Scientist: This site poses a mixed chemical problem. A greasy strip with aromatic rings lies among arginines and acids, so a binder must cover nonpolar surface without stranding charges. The target is NusB, a transcription antitermination protein from a Chloroflexota bacterium. What are we starting from?

Colleague: A helical minibinder. All the binding results we discuss, like the structures, are computed; none has been measured.
The target sequence: MTDGAPGRPKTRGHGPRRAGRQVALEAVFEAEFGQRTAAAVLDRILAERPPGASAATLARAVVEGVVGDRQGIDDLIAATAPAYPVQALARIDRALLRCALSEVLHCPATPQRAAIAEWVELARTYSGEPARRLVNGVLGRVAATMAPGPPEHPAREGPTARQEGARDRVDLRSDEEDRRRAAGRR
The starting binder, our first baseline: MTEEERKERFRKIEEKKEKAKENPPDVTPEEAKEMAEKFFKILEKKGKKASRSYATIKAFQLLFYGFDEEFFKEYIDDLDDLDDLDDLDDE

In silico complex, binder last:
């Protein structure tokens, strides 16, 4: 691989949570083939290869977010990477983006920076360096629109939708890195 | 392998990809699971570690394009610089 930063400890990303992310990715990816829903695929995987409870909990939360907010997630992909129509992405790249955004947007128990770092690495592992750049660019732009400065009060606003504040304001910033992926690389 | 042979193999791969896009095959979970078991054993024989999720995702991808386990054996040899397969074994 590149000699950038290969020394990062593998267990820093919480080993059980990495297993949960991989299982979620598998479920969302298999659903791209149209024969079963991501939820049904996940139920099968968890029954056949039960991970630890922490991994199962994260996998369910990620898949639930993908299924329940699919259009919102896809709209956000289109807004942050307009050069890459969602339907033109490779299935694995689309699954990566959907899972990553689901965790960042809908799984408050995960520190945002940790979720971003882990999904960027999974993109390189499962697809390659162009996908790593794409996922990093999209997640970076989404994170920049989420205001971290105010005190954490979201626990009181537990209902899943209706976060209209600063997060609802989407700025289409420059995204030259993401723009080049619309060519459909091999 | 000669450069001509490499170009021909690449052309055949791209042709299969375009054919699958036009007429996507049905890849059942049972077919993918069966192929994933074969891929996992191939990875083990070659001394590579990978998650079951990785093997399953690759099984879907290769089956979708009409590739078989013989192609996967070659594919893994071409991935000699993928230390990431060993990184997926974080249990």
């Amino acid at each position: 691989m590149t000699d950038g930063a290969p020394g990062r400890p593998k267990t820093r990303g919480h080993g059980p949570r990495r297993a949960g992310r991989q299982v979620a990715l598998e479920a969302v990816f298999e659903a791209e083939f149209g024969q079963r829903t991501a939820a049904a695929v996940l139920d099968r995987i968890l029954a056949e290869r039960p991970p630890g409870a922490s991994a199962a909990t994260l996998a369910r939360a990620v898949v639930e977010g993908v299924v329940g907010d699919r259009q919102g997630i896809d709209d956000l992909i289109a807004a942050t990477a307009p050069a890459y129509p969602v339907q033109a992405l490779a299935r694995i790249d689309r699954a990566l983006l959907r899972c990553a955004l689901s965790e960042v947007l809908h799984c408050p128990a995960t520190p945002q920076r940790a979720a971003i770092a882990e999904w960027v690495e999974l993109a390189r592992t499962y697809s390659g360096e162009p996908a790593r750049r794409l996922v990093n660019g999209v997640l970076g732009r989404v994170a920049a629109t989420m205001a971290p400065g105010p005190p954490e009060h979201p626990a009181r606003e537990g209902p899943t939708a209706r976060q209209e504040g600063a997060r609802d304001r989407v700025d289409l910033r420059s995204d030259e890195e993401d723009r080049r992926r619309a060519a459909g690389r091999r | 392998m000669t450069e001509e042979e490499r170009k021909e193999r690449f052309r055949k791969i791209e042709e299969k990809k375009e054919k699958a896009k036009e007429n996507p095959p049905d890849v059942t979970p049972e077919e993918a699971k069966e192929m994933a078991e074969k891929f996992f054993k191939i990875l083990e024989k070659k001394g590579k570690k990978a998650s079951r999720s990785y093997a399953t995702i690759k099984a879907f991808q290769l089956l979708f394009y009409g590739f078989d386990e013989e192609f996967f054996k070659e594919y893994i040899d071409d991935l000699d610089d993928l230390d990431d397969l060993d990184d997926l074994d974080d249990e």

Scientist: Take the middle of the binder's helix 3, where F60 lies against the target's F29, E30 and F33. What does F60Y do?

Colleague: The candidate is expected to be a stronger binder than the starting design, so Y60 joins the baseline. The new ring keeps all three neighbors. A likely reason is that tyrosine stays aromatic while its hydroxyl tolerates the polar surroundings near E30. The binder also settles differently: helix 1 now reaches the target's tail, with I13 against V170, K17 hydrogen-bonding to the backbone of D171, and K21 pairing with D178.

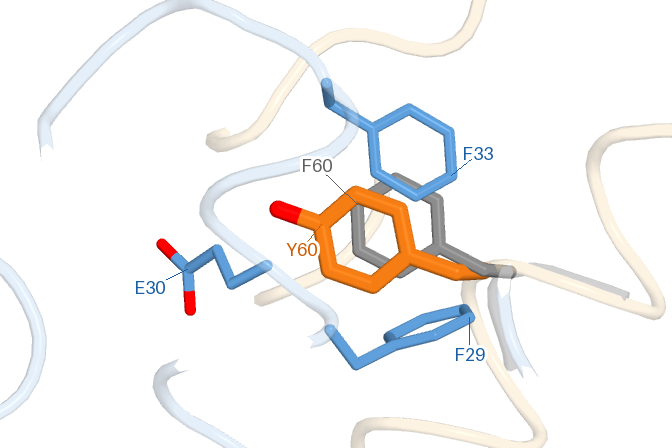
F60Y, with the old side chain in gray, the new one in orange, and the target's F29, E30 and F33 in blue. Throughout, dashed lines are the polar contacts of just the one model drawn; only those that persist from model to model count as bonds in the text.

Scientist: On helix 5, D87 sits near the target's E121, another acid. How does D87Y fare?

Colleague: This substitution is expected to reduce affinity, and the baseline stands. Removing a like charge might sound helpful, but Y87 finds no lasting partner on the target. Meanwhile the helix 1 contacts with the tail, from I13, K17 and K21, disappear. Their loss fits the weaker prediction, though it doesn't show why a change at 87 would cause it.

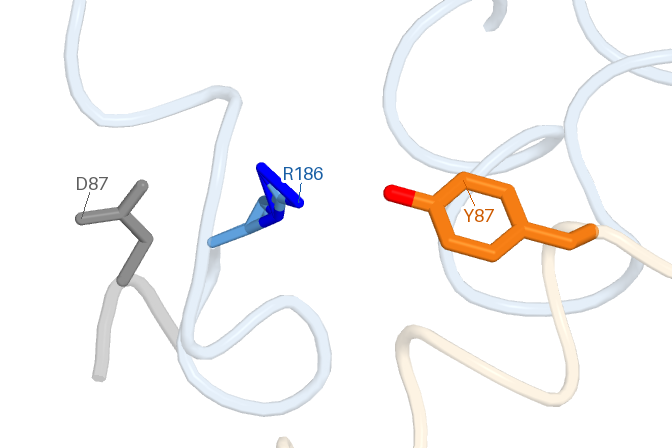
D87Y, drawn with the target's R186.

Scientist: Now a pair: Y65I at the end of helix 3 plus L82F on helix 5. What happens?

Colleague: Weaker binding is predicted, so neither is kept. In the baseline, the Y65 side chain lies against the target's L172 and D175 and hydrogen-bonds to the backbone of L172, D175 and E176. Isoleucine has no hydroxyl to do that, and I65 touches nothing steadily. Position 82 has no steady target contact before or after. The helix 1 contacts with the tail go too. Since the two changes came together, the loss can't be pinned on either one.

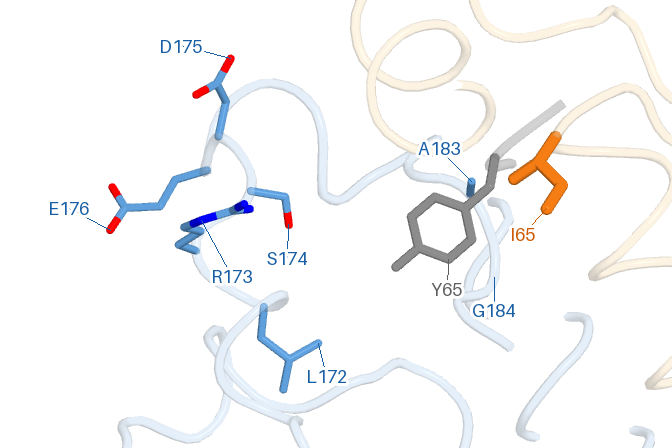
Y65I, with the target's L172, D175 and E176 among the residues drawn.

Scientist: Near the start of helix 3, the S53 side chain touches the target's Q22 and E26, and hydrogen-bonds to E26 and to the backbone of Q22. What about S53Y, joined by E91Q in the end loop?

Colleague: The candidate is expected to be a much weaker binder, and the baseline is unchanged. The model can't place it reliably, so there are no new contacts to read. Tyrosine is far bulkier than serine, which may be too much for this spot. E91 touches nothing steadily in the baseline, but the pair alone doesn't separate the two effects.

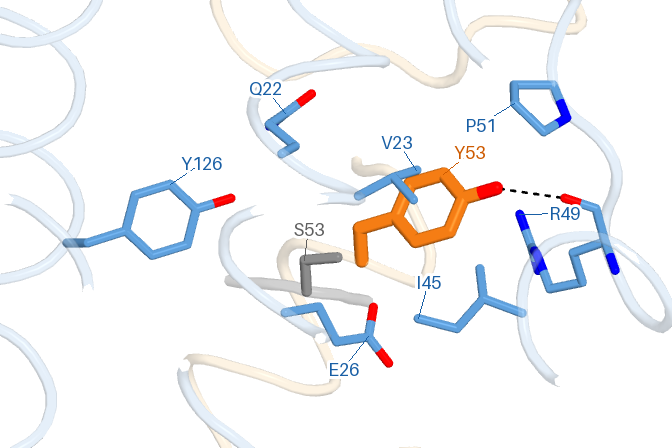
S53Y, drawn with the target's Q22, E26 and Y126 among others.

Scientist: Next door, Y54 rests against the target's T125 and Y126, and its backbone hydrogen-bonds to Y126. What does Y54L do?

Colleague: Affinity is expected to fall sharply, so Y54 stays. Again the model gives no trustworthy placement. Leucine is still nonpolar, but it lacks the aromatic ring that rests on Y126, and that is the plausible loss.

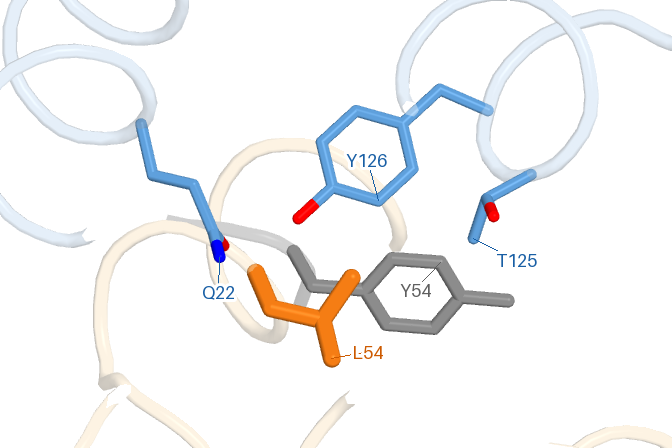
Y54L, drawn with the target's Q22, T125 and Y126.

Scientist: Further along helix 3, F64 leans on the target's E176 and R179. What about F64E, together with I76V on helix 4?

Colleague: That pair is expected to enhance affinity, and both substitutions enter the baseline. E64 now lies against F33 and forms a salt bridge with R91, so an acid plausibly suits this basic spot better than a phenyl ring does. The binder shifts as well: helix 1 leaves the target's tail, and K17 instead rests on A90, pairs with D93 and hydrogen-bonds to S127. Position 76 has no steady target contact in either version, but its share of the gain is untested.

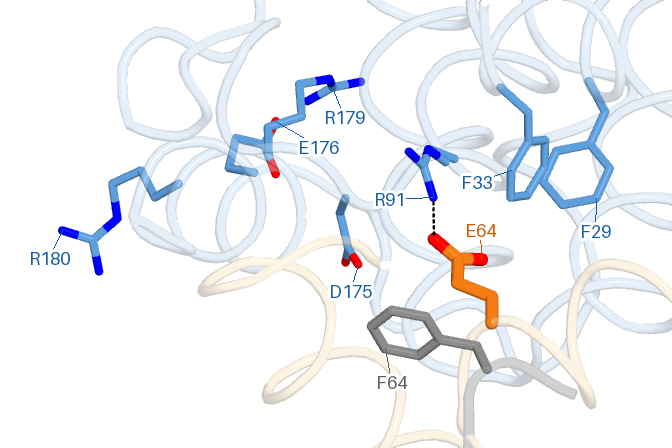
F64E, with the target's F33, R91, E176 and R179 among the residues drawn.

Scientist: Also on helix 3, L62 has no steady contact with the target. What does L62F bring?

Colleague: A stronger binder is expected, and F62 joins the baseline. The contacts don't explain it: F62 has no steady target contact either, although the pose moves somewhat. An effect within the binder itself is possible, but nothing here demonstrates it.

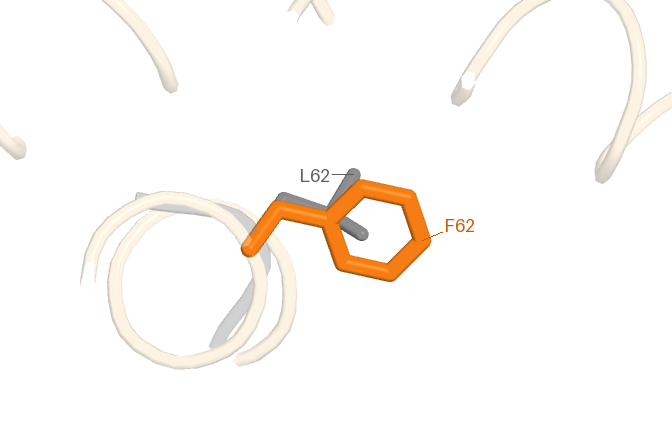
L62F, where no target residue is close enough to be drawn.

Scientist: Back to position 60. Y60 now hydrogen-bonds to E30 as well as covering F29, E30 and F33. What if it becomes an acid, Y60D?

Colleague: Predicted binding drops severely, and the baseline keeps Y60. The model finds no dependable pose. Aspartate gives up the aromatic surface and would bring a negative charge toward E30, a poor match for this patch.

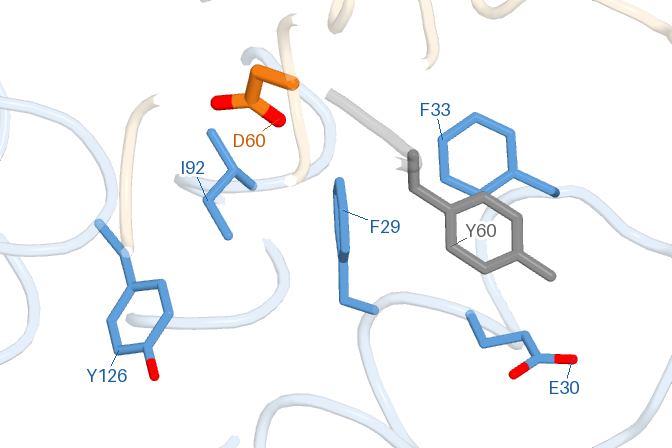
Y60D, drawn with the target's F29, E30 and F33 among others.

Scientist: On helix 2, P29 sits against the target's Q35 and R36. How about P29N?

Colleague: No real change in affinity is expected, so the baseline carries on as it was. N29 still touches Q35 and adds a backbone hydrogen bond to it, but contact with R36 goes. That exchange may simply balance out.

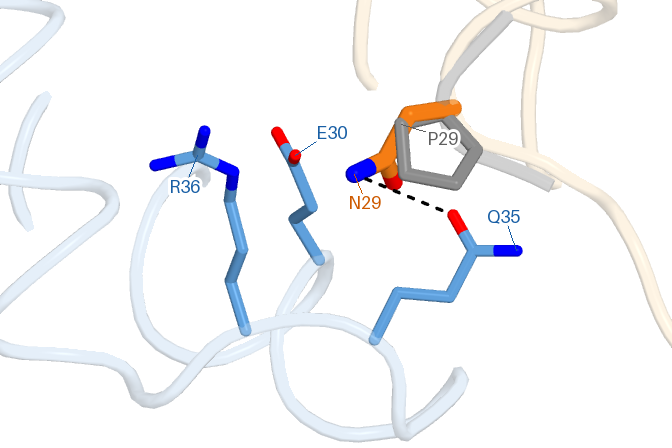
P29N, drawn with the target's E30, Q35 and R36.

Scientist: L85, on helix 5, only grazes the target's T125. Would L85M matter?

Colleague: Hardly: the candidate is expected to bind about as well as the baseline, which stays put. M85 does lie against both R18 and T125, yet the extra contact earns no predicted gain. Both side chains are nonpolar and similar in size, so a small effect is reasonable.

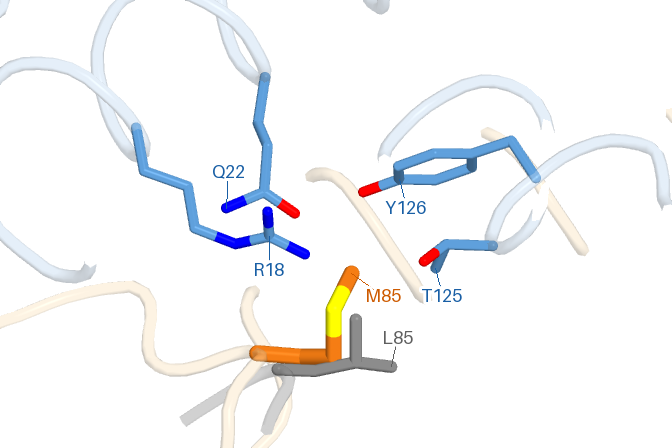
L85M, drawn with the target's R18, Q22, T125 and Y126.

Scientist: Take L85M again, this time with K17Q on helix 1, where K17 pairs with the target's D93. What then?

Colleague: The double substitution is expected to be a far weaker binder, and it is dropped. Q17 loses everything K17 had: A90, the salt bridge to D93 and the hydrogen bond to S127. Because L85M alone changes little, the trouble points to K17Q. Glutamine is polar but uncharged, so it can't replace the charge pairing. A new hydrogen bond from S51 to Q22 doesn't make up for it.

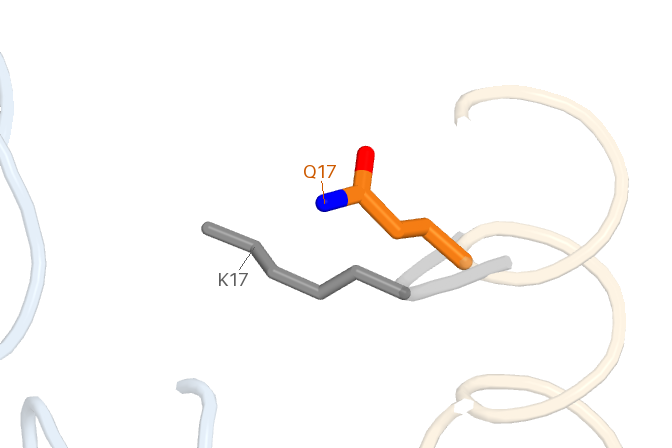
K17Q, where no target residue is close enough to be drawn.

Scientist: L88, also on helix 5, lightly touches the target's R18 and Q22. And L88M?

Colleague: Predicted affinity holds about level, so there is no reason to update the baseline. M88 keeps only a light touch on Q22. One nonpolar side chain replaces another at a marginal contact, which fits the flat result.

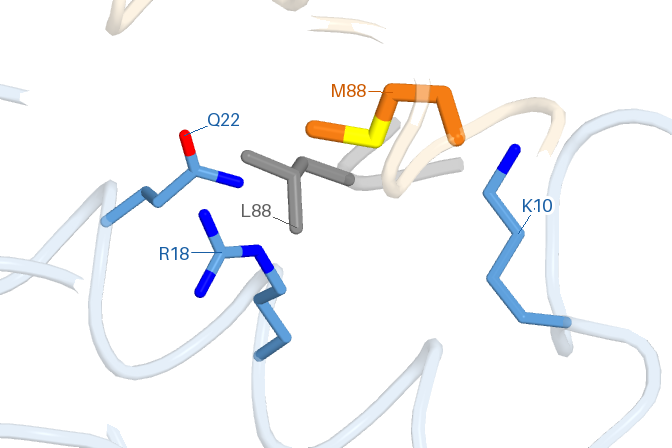
L88M, drawn with the target's K10, R18 and Q22.

Scientist: What if the charge at 64 is reversed, with E64K near the target's R91?

Colleague: Expect a much weaker binder; E64 remains. The salt bridge gives way to two positive charges near each other, the likeliest problem. K17 also loses its contacts with A90, D93 and S127. New hydrogen bonds from S51, the Y54 backbone and T56 don't rescue the prediction.

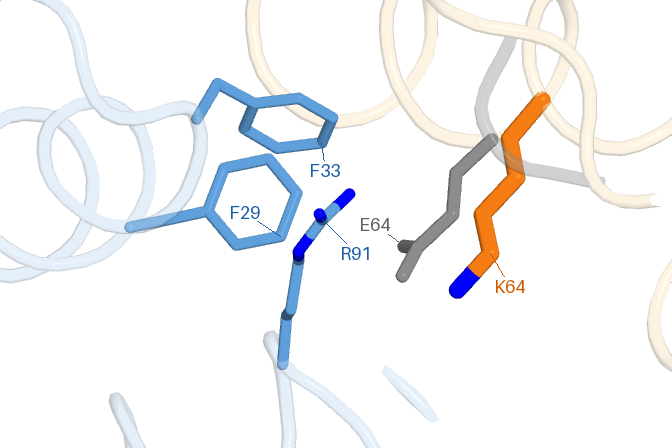
E64K, drawn with the target's F29, F33 and R91.

Scientist: Now Y60F plus L88Y. One removes a hydroxyl, the other adds an aromatic ring. Where does that leave us?

Colleague: Together they are predicted to leave affinity about where it was, and neither is adopted. F60 still covers F29, E30 and F33 but loses the hydrogen bond to E30, while Y88 has no lasting target contact. Keeping the ring may preserve most of what position 60 offers, though a paired test could hide opposing effects.

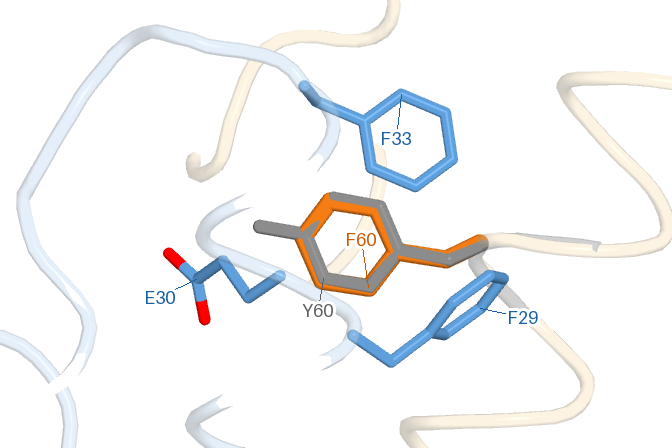
Y60F, drawn with the target's F29, E30 and F33.

Scientist: And P29Y, a large aromatic where proline sits?

Colleague: Roughly equal binding is expected, and P29 stays. Y29 trades its packing against Q35 and R36 for contact with R44, plus a backbone hydrogen bond to Q35. As with asparagine, contacts are exchanged without a clear net benefit.

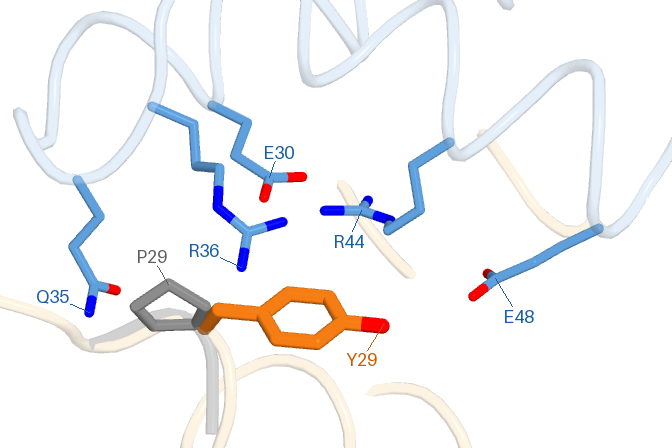
P29Y, drawn with the target's Q35, R36 and R44 among others.

Scientist: What about E91A in the end loop, taken alone?

Colleague: It is expected to make little difference, so the baseline stays as it is. Neither E91 nor A91 holds a steady target contact, which suits a small effect. D86 gains a salt bridge with R18 and a hydrogen bond to Q22, yet no improvement is predicted. This also makes S53Y the likelier culprit in the earlier pair, although E91Q itself was never tested alone.

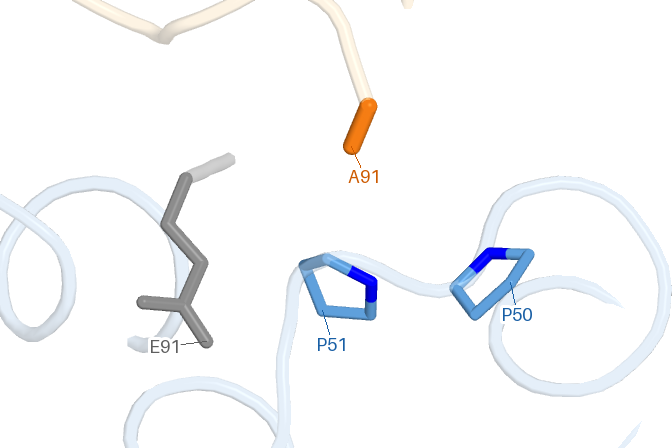
E91A, drawn with the target's P50 and P51.

Scientist: So which design comes out best overall?

Colleague: The one carrying F60Y, L62F, F64E and I76V, expected to be a much stronger binder than the starting design.
The final sequence: MTEEERKERFRKIEEKKEKAKENPPDVTPEEAKEMAEKFFKILEKKGKKASRSYATIKAYQFLEYGFDEEFFKEYVDDLDDLDDLDDLDDE

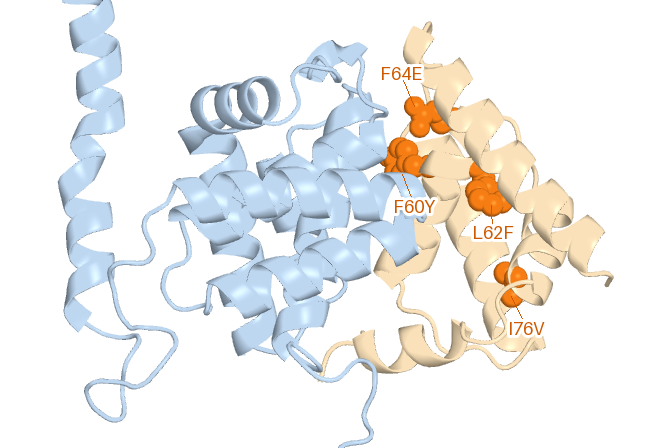
The whole final complex, with the target in pale blue, the binder in pale orange, and the side chains that differ from the start as orange spheres.

Scientist: What does this target want from a binder, then?

Colleague: The predictions favor a helix 3 that carries the center of the interface. Position 60 wants an aromatic side chain over F29 and F33; tyrosine and phenylalanine both serve, while aspartate doesn't. Position 54 wants tyrosine beside Y126, not leucine. Position 53 seems to need something small and polar like serine, with the doubt that its test was paired. At 64, an acid near R91 is favored and lysine is to be avoided.

Helix 1 should keep a positive charge at 17 for D93, since uncharged glutamine appears costly. Positions 29, 85, 88 and 91 tolerate most of the changes tried, so they seem to offer little leverage. Tyrosine at 87 is best avoided, and the Y65I+L82F pair is unfavorable without saying which half is to blame. The benefit of F62 is predicted but unexplained, and V76 is kept without its own contribution being known. Above all, the predictions favor matching charges across the interface and keeping aromatic cover over the greasy strip, and they warn against assuming that an added contact brings a gain in predicted affinity.